Target, a DUF4286 family protein from a Flavobacteriales bacterium: MIVYNVSCSVDKSIIKDWLKWIIENHIPEILSCSRFIEAKIYRVVSSKENDITYAIAYKCHNIKDLHHYQANFALDLQKKHLDKFGEKVFCFRTVLEEINIKK

Starting nanobody: QVQLQESGGGLVQPGGSLRLSCIASGRTFSIAGMGWFRQVPGKERTFVSGINFFTDRTYYVNSVKGRFTISRDRAKNTVYLQMNSLKPEDTAVYYCAAWVSGEEYAYWGQGTQVTVSS

Computed backbone of the complex, before any changes:
């Protein structure tokens, strides 16, 4: 399993609007056209009060499924996000491979 | 090229029902998913519902869950939106969208008006 993790640092002033849009528009649109089989969103728990970060984890079966999203749909969907919130959100992305714990 | 034709909009009373249809034509074999968006004048187009053609999963904005149902007819390249228990806040132009593999941008229909009023 592959997890495409998008971590977003979000300006305090837009948290409510950003979360609503992410959950109700952005994630469902990505799931409607991609090969991701699930998405989960997390708030990063931090001792720093001004450190407001969310992680959006998209799971798919293999790296080819992630590459399919990136090659076909990611540009338009990332542009929508950038156009709406631009300078008030900063995101970085990590590709994770699930390691089976039980052997 | 993919062309989308919506139908089924109209005027309906609160609590009523409508069924929207979207027929896809052209090079439809590469469609990865289809969905519905809606737009109220002066506001941006927002997601309503989608169906993924690879996973067959369906997605809904929270405000329509339990009231709207998206479905597809694979043989007719058609997607439906059954809208029940309609409310005045559902009044909008509804747009069909198709996401196509190998195409960077989604395809859009012309829109169909849904009006919910007494």
């Amino acid at each position: 399993m592959i997890v495409y993790n998008v971590s977003c640092s979000v300006d305090k002033s837009i948290i409510k609007d950003w979360l609503k849009w992410i959950i109700e528009n952005h994630i469902p649109e990505i799931l409607s056209c991609s090969r991701f089989i699930e998405a989960k969103i997390y708030r990063v728990v931090s001792s720093k009060e001004n450190d407001i970060t969310y992680a959006i984890a998209y799971k798919c079966h293999n790296i080819k499924d992630l590459h399919h999203y990136q090659a076909n749909f990611a540009l338009d969907l990332q542009k929508k996000h950038l156009d709406k919130f631009g300078e008030k959100v900063f995101c970085f992305r990590t590709v994770l491979e699930e390691i089976n714990i039980k052997k | 090229q993919v062309q989308l034709q919506e139908s089924g909009g109209g005027l309906v009373q609160p609590g009523g029902s409508l069924r929207l249809s979207c027929i896809a034509s052209g090079r439809t074999f590469s469609i990865a998913g289809m969905g519905w968006f809606r737009q109220v004048p002066g506001k941006e187009r927002t997601f309503v519902s989608g169906i993924n053609f690879f996973t067959d999963r369906t997605y809904y904005v929270n405000s329509v869950k339990g009231r709207f149902t998206i479905s597809r007819d694979r043989a007719k390249n058609t997607v439906y939106l059954q809208m029940n228990s309609l409310k005045p806040e559902d009044t909008a132009v509804y747009y069909c969208a198709a996401w196509v593999s190998g195409e960077e941008y989604a395809y859009w229909g012309q829109g169909t008006q849904v009006t919910v009023s007494s």

The site on the target comprised a helix carrying Glu24 to Cys33, the following loop through Ser34 and Arg35, strand residue Ile37, and helical residues including His68, Asn72, Phe73 and Lys84. Numbering runs sequentially along each chain, not by an antibody scheme. Nothing was measured experimentally; all structures and binding effects are computational predictions.

## Mutant 1: Y59A

With Y59A introduced, predicted affinity fell far below that of the starting design. In the binder's CDR2, Tyr59 had rested against target Leu31 and Ser32. The mutant could not be placed reliably on the target, probably because alanine is too short to cover that stretch of helix.

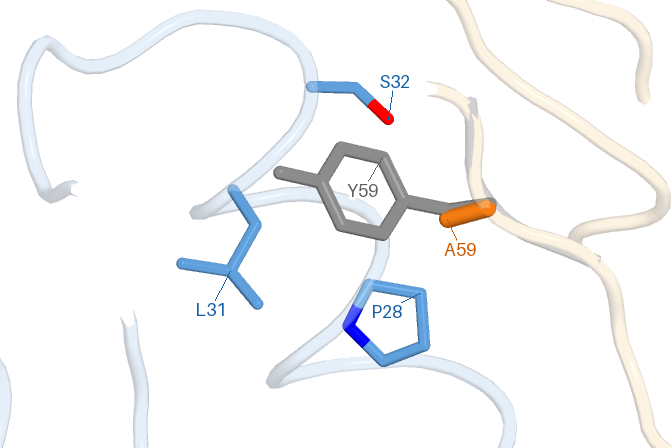
Y59A is overlaid on the earlier pose near target Pro28, Leu31 and Ser32, with the old side chain gray, the new one orange and target residues blue. Throughout, dashed lines are the polar contacts of just the one model drawn; only those that persist from model to model count as bonds in the text.

## Mutant 2: E104Y

With E104Y, computed binding came out about equal to that of the starting design, which was retained. Glu104 in CDR3 had only grazed target Asn72, Leu75 and Asp76. Tyrosine likewise just brushed Asn72 and Asp76, suggesting a peripheral position.

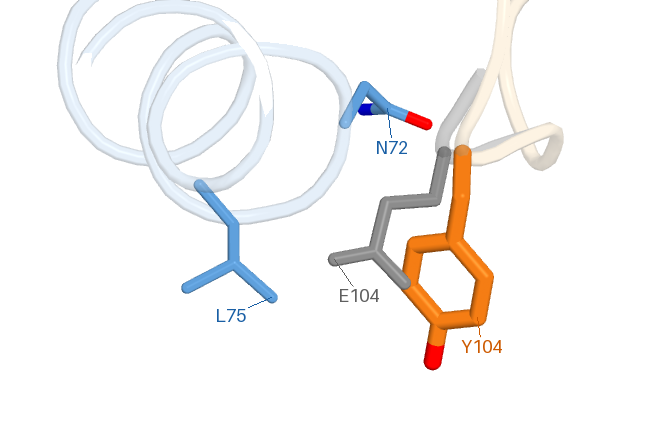
E104Y is shown beside target Asn72 and Leu75.

## Mutant 3: F54M

F54M was predicted to be a setback. Phe54 in CDR2 had lain against target Arg35. Methionine reached both Ser34 and Arg35, but binder Ala32 lost its contact with target Phe73. A flexible chain may have supported the interface less well than a flat ring.

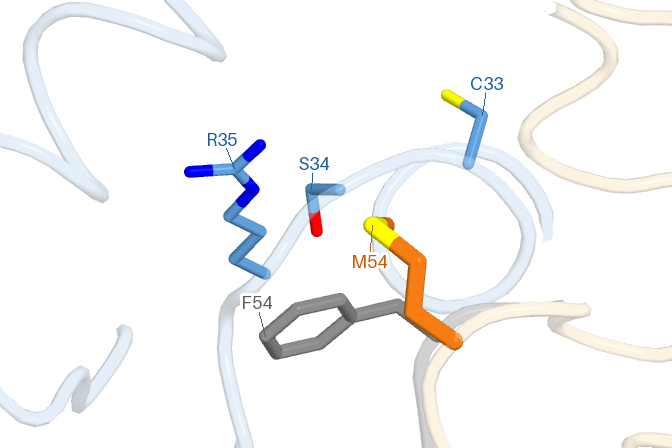
F54M is shown with target Cys33, Ser34 and Arg35.

## Mutant 4: W99M

When W99M was modeled, it appeared to impair binding severely. Trp99 in CDR3 had hydrogen-bonded to target Glu29 and pressed against Glu29, Ser32, Cys33 and Phe73. Methionine has neither the broad ring nor its NH donor, which may explain why no dependable complex emerged.

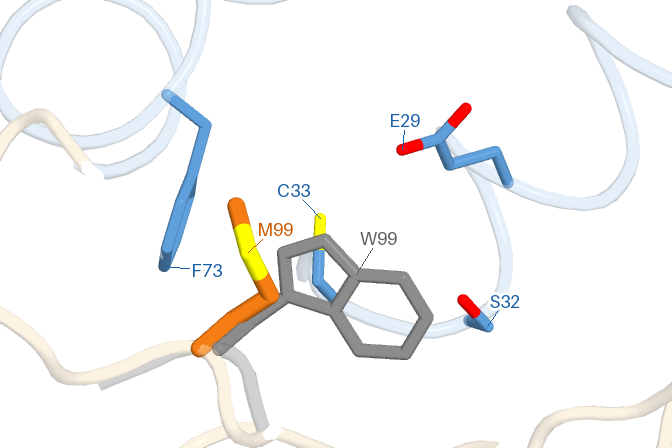
W99M is shown among target Glu29, Ser32, Cys33 and Phe73.

## Mutant 5: G50T+F54L

In the G50T+F54L mutant, predicted recognition of the target was far poorer than in the starting design. Binder Gly50 had skimmed target Ser32, while Phe54 had met Arg35. The new placement was uncertain, and either crowding by threonine or loss of the ring could have been responsible.

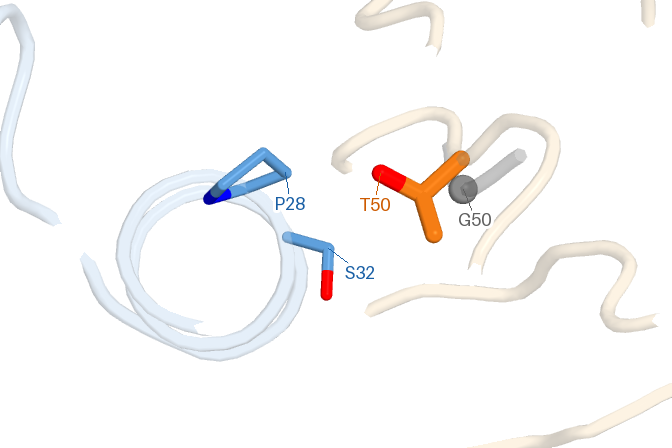
G50T is shown near target Pro28 and Ser32.

## Mutant 6: G33D+E103D

The computed outcome for G33D+E103D, relative to the starting design, was a large loss. Gly33 in CDR1 had lightly touched target Ser32, as Glu103 in CDR3 had Asn72 and Phe73. No convincing bound arrangement remained. Aspartate may have lacked room at position 33, though neither mutation was tested alone.

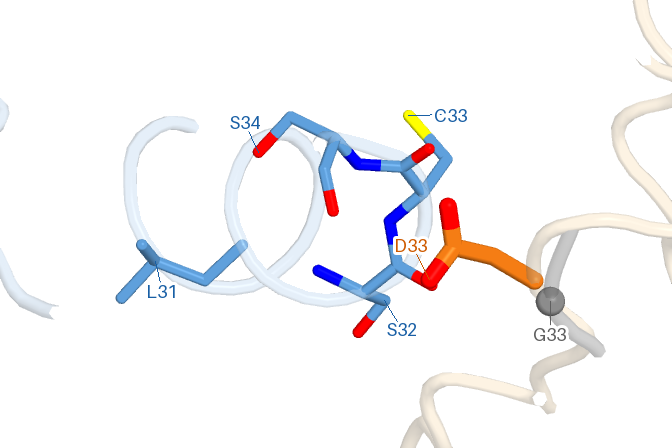
G33D is overlaid on the earlier pose beside target Leu31 through Ser34.

## Mutant 7: F54L+S101F

With F54L+S101F introduced, predicted affinity fell sharply. The mutations removed the binder's ring beside target Arg35 and the Ser101 hydroxyl that had hydrogen-bonded to target His68. Either loss could have mattered, but the resulting model was too uncertain to show new contacts.

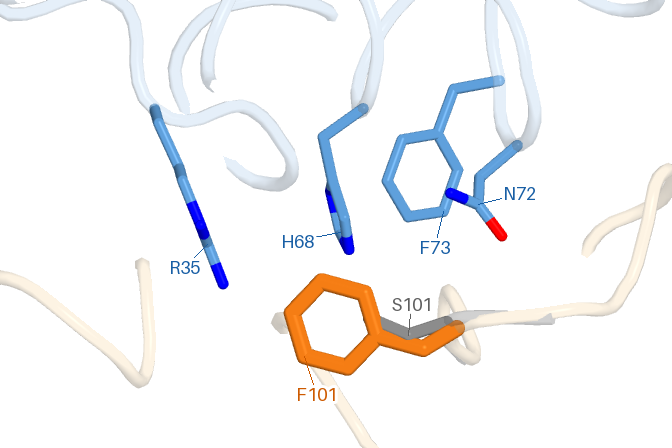
S101F is shown with target Arg35, His68, Asn72 and Phe73.

## Mutant 8: G33Y+G102T

With G33Y+G102T, modeled binding came out much weaker than for the starting design. Binder Gly33 had sat just beside target Ser32, and the Gly102 backbone had hydrogen-bonded to target Asn72. The mutant found no clear docking position, perhaps because adding side chains crowded the interface or reshaped the loops.

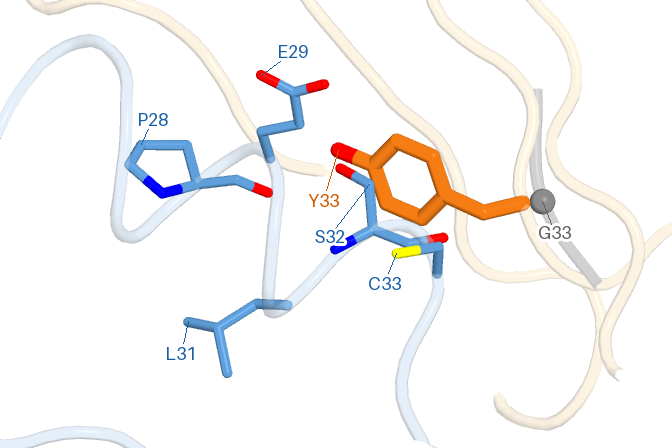
G33Y is overlaid on the earlier pose near target Glu29, Ser32 and Cys33.

## Mutant 9: G33Y+F54W

G33Y+F54W was predicted to be a major setback. Both binder residues grew, one near target Ser32 and the other near Arg35, and no trustworthy complex resulted. The recurrence of G33Y pointed toward limited space at position 33, but left the effect of tryptophan unresolved.

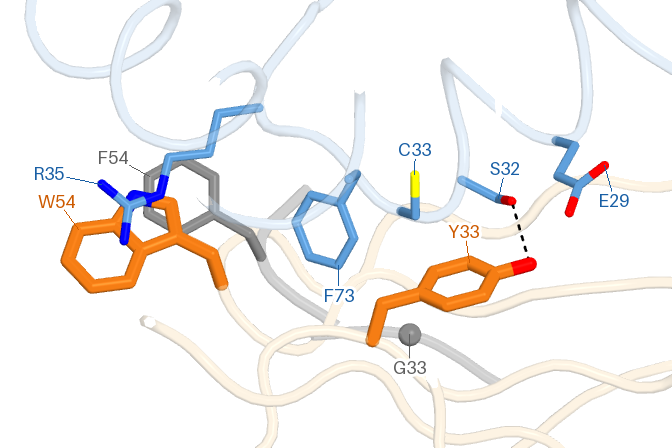
G33Y+F54W is shown with target Glu29, Ser32, Cys33, Arg35 and Phe73.

## Mutant 10: R57L+W99R

When R57L+W99R was modeled, it appeared to weaken binding greatly. Binder Arg57 had hydrogen-bonded to the backbone of target Ile37, which a leucine side chain cannot do. Arginine at 99 could in principle pair with target Glu29, but would probably fill the tryptophan's place poorly. The model offered no reliable geometry for checking either idea.

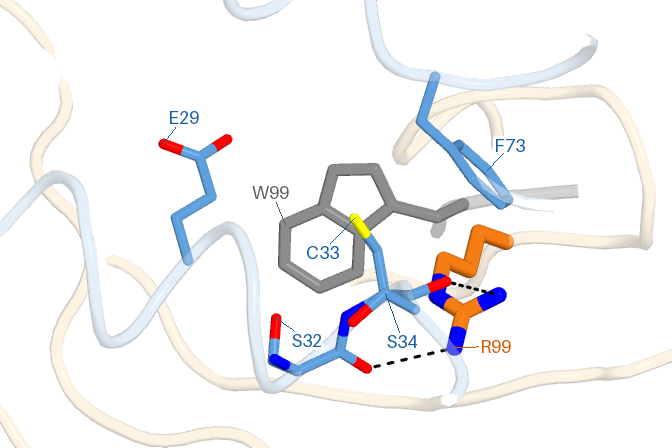
W99R is shown among target Glu29, Ser32, Cys33, Ser34 and Phe73.

## Mutant 11: N52S+F54Y

In the N52S+F54Y mutant, predicted recognition improved over the starting design, making this the best design so far. Binder Asn52 had hydrogen-bonded to the backbones of target Leu31 and Ser34. Serine gave up the Leu31 bond but kept the other, along with the packing against Ser32.

Tyr54 extended the old contact with target Arg35 to Cys33, Ser34 and His68. Binder Thr55 also settled against Arg35, and Ser101 gained a hydrogen bond to target Asn72. A hydroxyl-bearing ring plausibly suited this partly polar patch, although the credit could not be divided between the mutations. Both were carried forward.

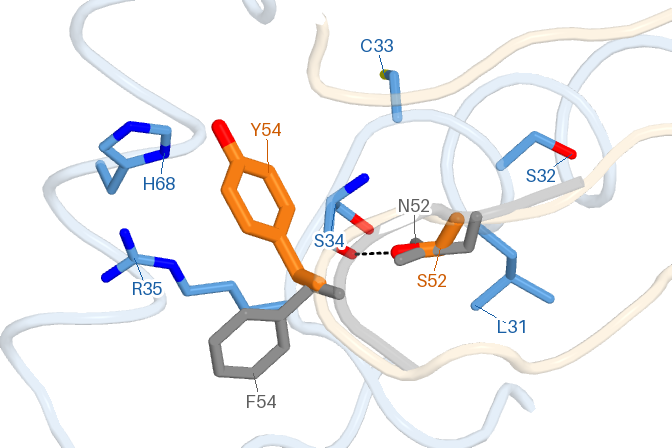
N52S+F54Y is shown with target Leu31 through Arg35 and His68.

## Mutant 12: E103R

The computed outcome for E103R, against the best design so far, was a gain, and the mutation was kept. Binder Glu103 had only brushed target Asn72 and Phe73, and arginine made no persistent contact. Binder Phe37 also lost its packing against target Glu29, and Ser101 its hydrogen bond to target His68. These contacts did not explain the gain; a longer-range effect of reversing the charge is one possibility.

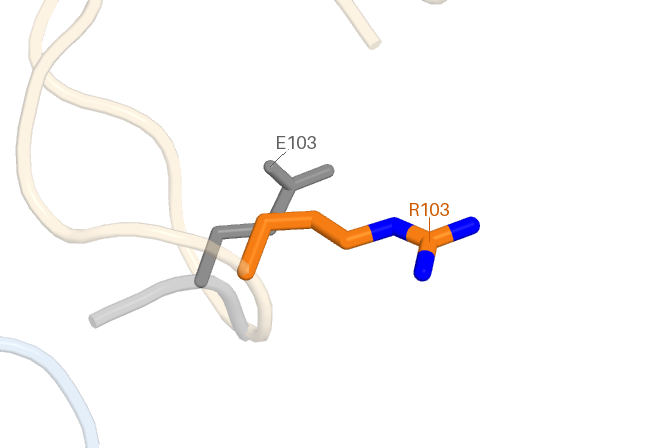
E103R is shown with no target residue close enough to be drawn.

## Mutant 13: Y54D+S101Y

With Y54D+S101Y introduced, predicted affinity dropped far below that of the best design so far. Binder Asp54 formed a salt bridge with target Arg35 but gave up Cys33, Ser34 and His68. Tyr101 pressed against target His68, Asn72 and Phe73, which serine had by then only grazed, while binder Arg57 lost its bond to target Ile37. The new contacts apparently could not make up for those lost.

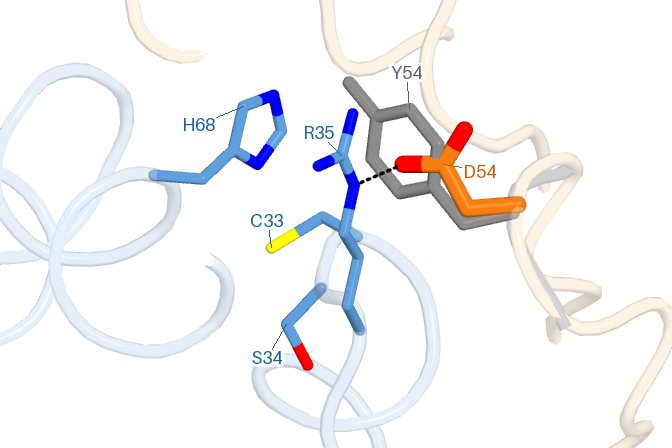
Y54D is shown with target Cys33, Ser34, Arg35 and His68.

## Mutant 14: S52V

With S52V, modeled binding came out much weaker than for the best design so far. Binder Ser52 had nestled against target Ser32 and hydrogen-bonded to the Ser34 backbone. Valine's branched side chain cannot make that bond, unlike serine or asparagine, which may be why no credible complex was found.

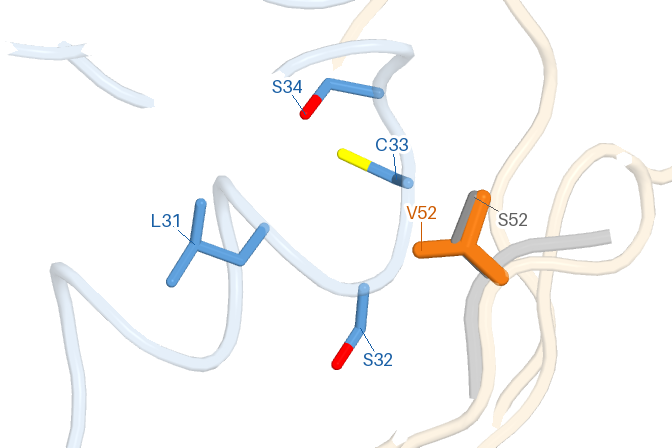
S52V is overlaid on the earlier pose beside target Leu31 through Ser34.

## Mutant 15: S52K+Y59F

S52K+Y59F was predicted to be a severe setback. Lysine was probably too long for the binder serine's niche beside target Ser32 and Ser34. Phenylalanine retained the ring that had covered target Leu31 and Ser32, but lacked the hydroxyl. The binder's position became uncertain, and the two effects could not be separated.

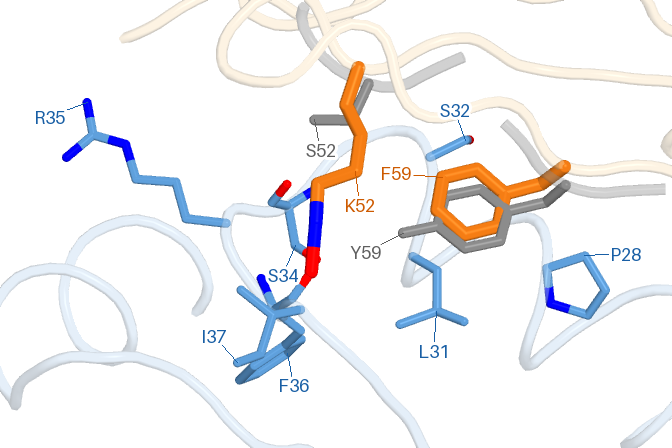
S52K+Y59F is shown near target Pro28, Leu31, Ser32 and Ser34 through Ile37.

## Mutant 16: Y54S+S101G

When Y54S+S101G was modeled, it appeared to impair binding heavily, leaving no well-defined complex. Binder Tyr54 had spanned target Cys33 to Arg35 and His68, whereas Ser101 had made only glancing contacts. Losing the ring seemed the likelier cause, though glycine might also have loosened CDR3.

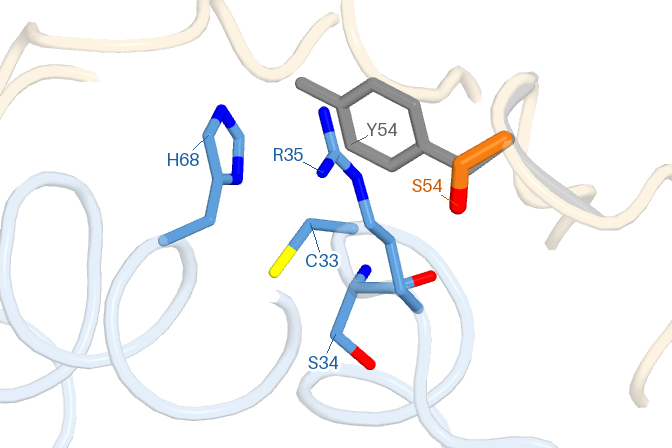
Y54S is overlaid on the earlier pose with target Cys33, Ser34, Arg35 and His68.

## The final design and what the target favors

The best design overall was N52S+F54Y+E103R, predicted to bind far better than the starting nanobody, with a confidently modeled interface.

Final sequence: QVQLQESGGGLVQPGGSLRLSCIASGRTFSIAGMGWFRQVPGKERTFVSGISFYTDRTYYVNSVKGRFTISRDRAKNTVYLQMNSLKPEDTAVYYCAAWVSGREYAYWGQGTQVTVSS

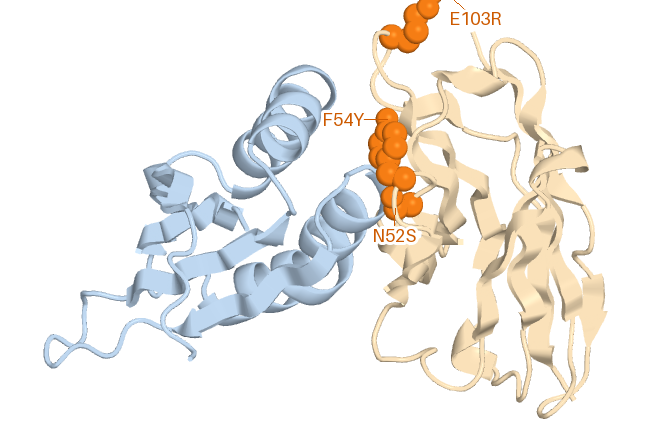
The whole final complex is shown with the target pale blue, the binder pale orange and the N52S+F54Y+E103R side chains as orange spheres.

The predictions favored a binder built around aromatic side chains: Trp99 against target Glu29, Ser32, Cys33 and Phe73; Tyr59 over Leu31 and Ser32; and Tyr54 across Cys33 to Arg35 and His68. Binder position 52 suited a small polar residue able to hydrogen-bond to the target's Ser34 backbone. At the rim, arginine was preferred to glutamate at 103, while 104 tolerated tyrosine.

Further modeled contacts came from binder Arg57 and Gly102, hydrogen-bonded to target Ile37 and Asn72. In the framework, which was never mutated, Phe47 lay against target Asn25, Pro28 and Glu29, and Glu44 paired with Lys84.

The predictions argued against replacing the rings at binder positions 54, 59 and 99 with nonaromatic side chains, and against valine at 52. They also disfavored lysine at 52, bulky rings at 101 and enlarging Gly33, Gly50 or Gly102, although that evidence came only from paired mutations.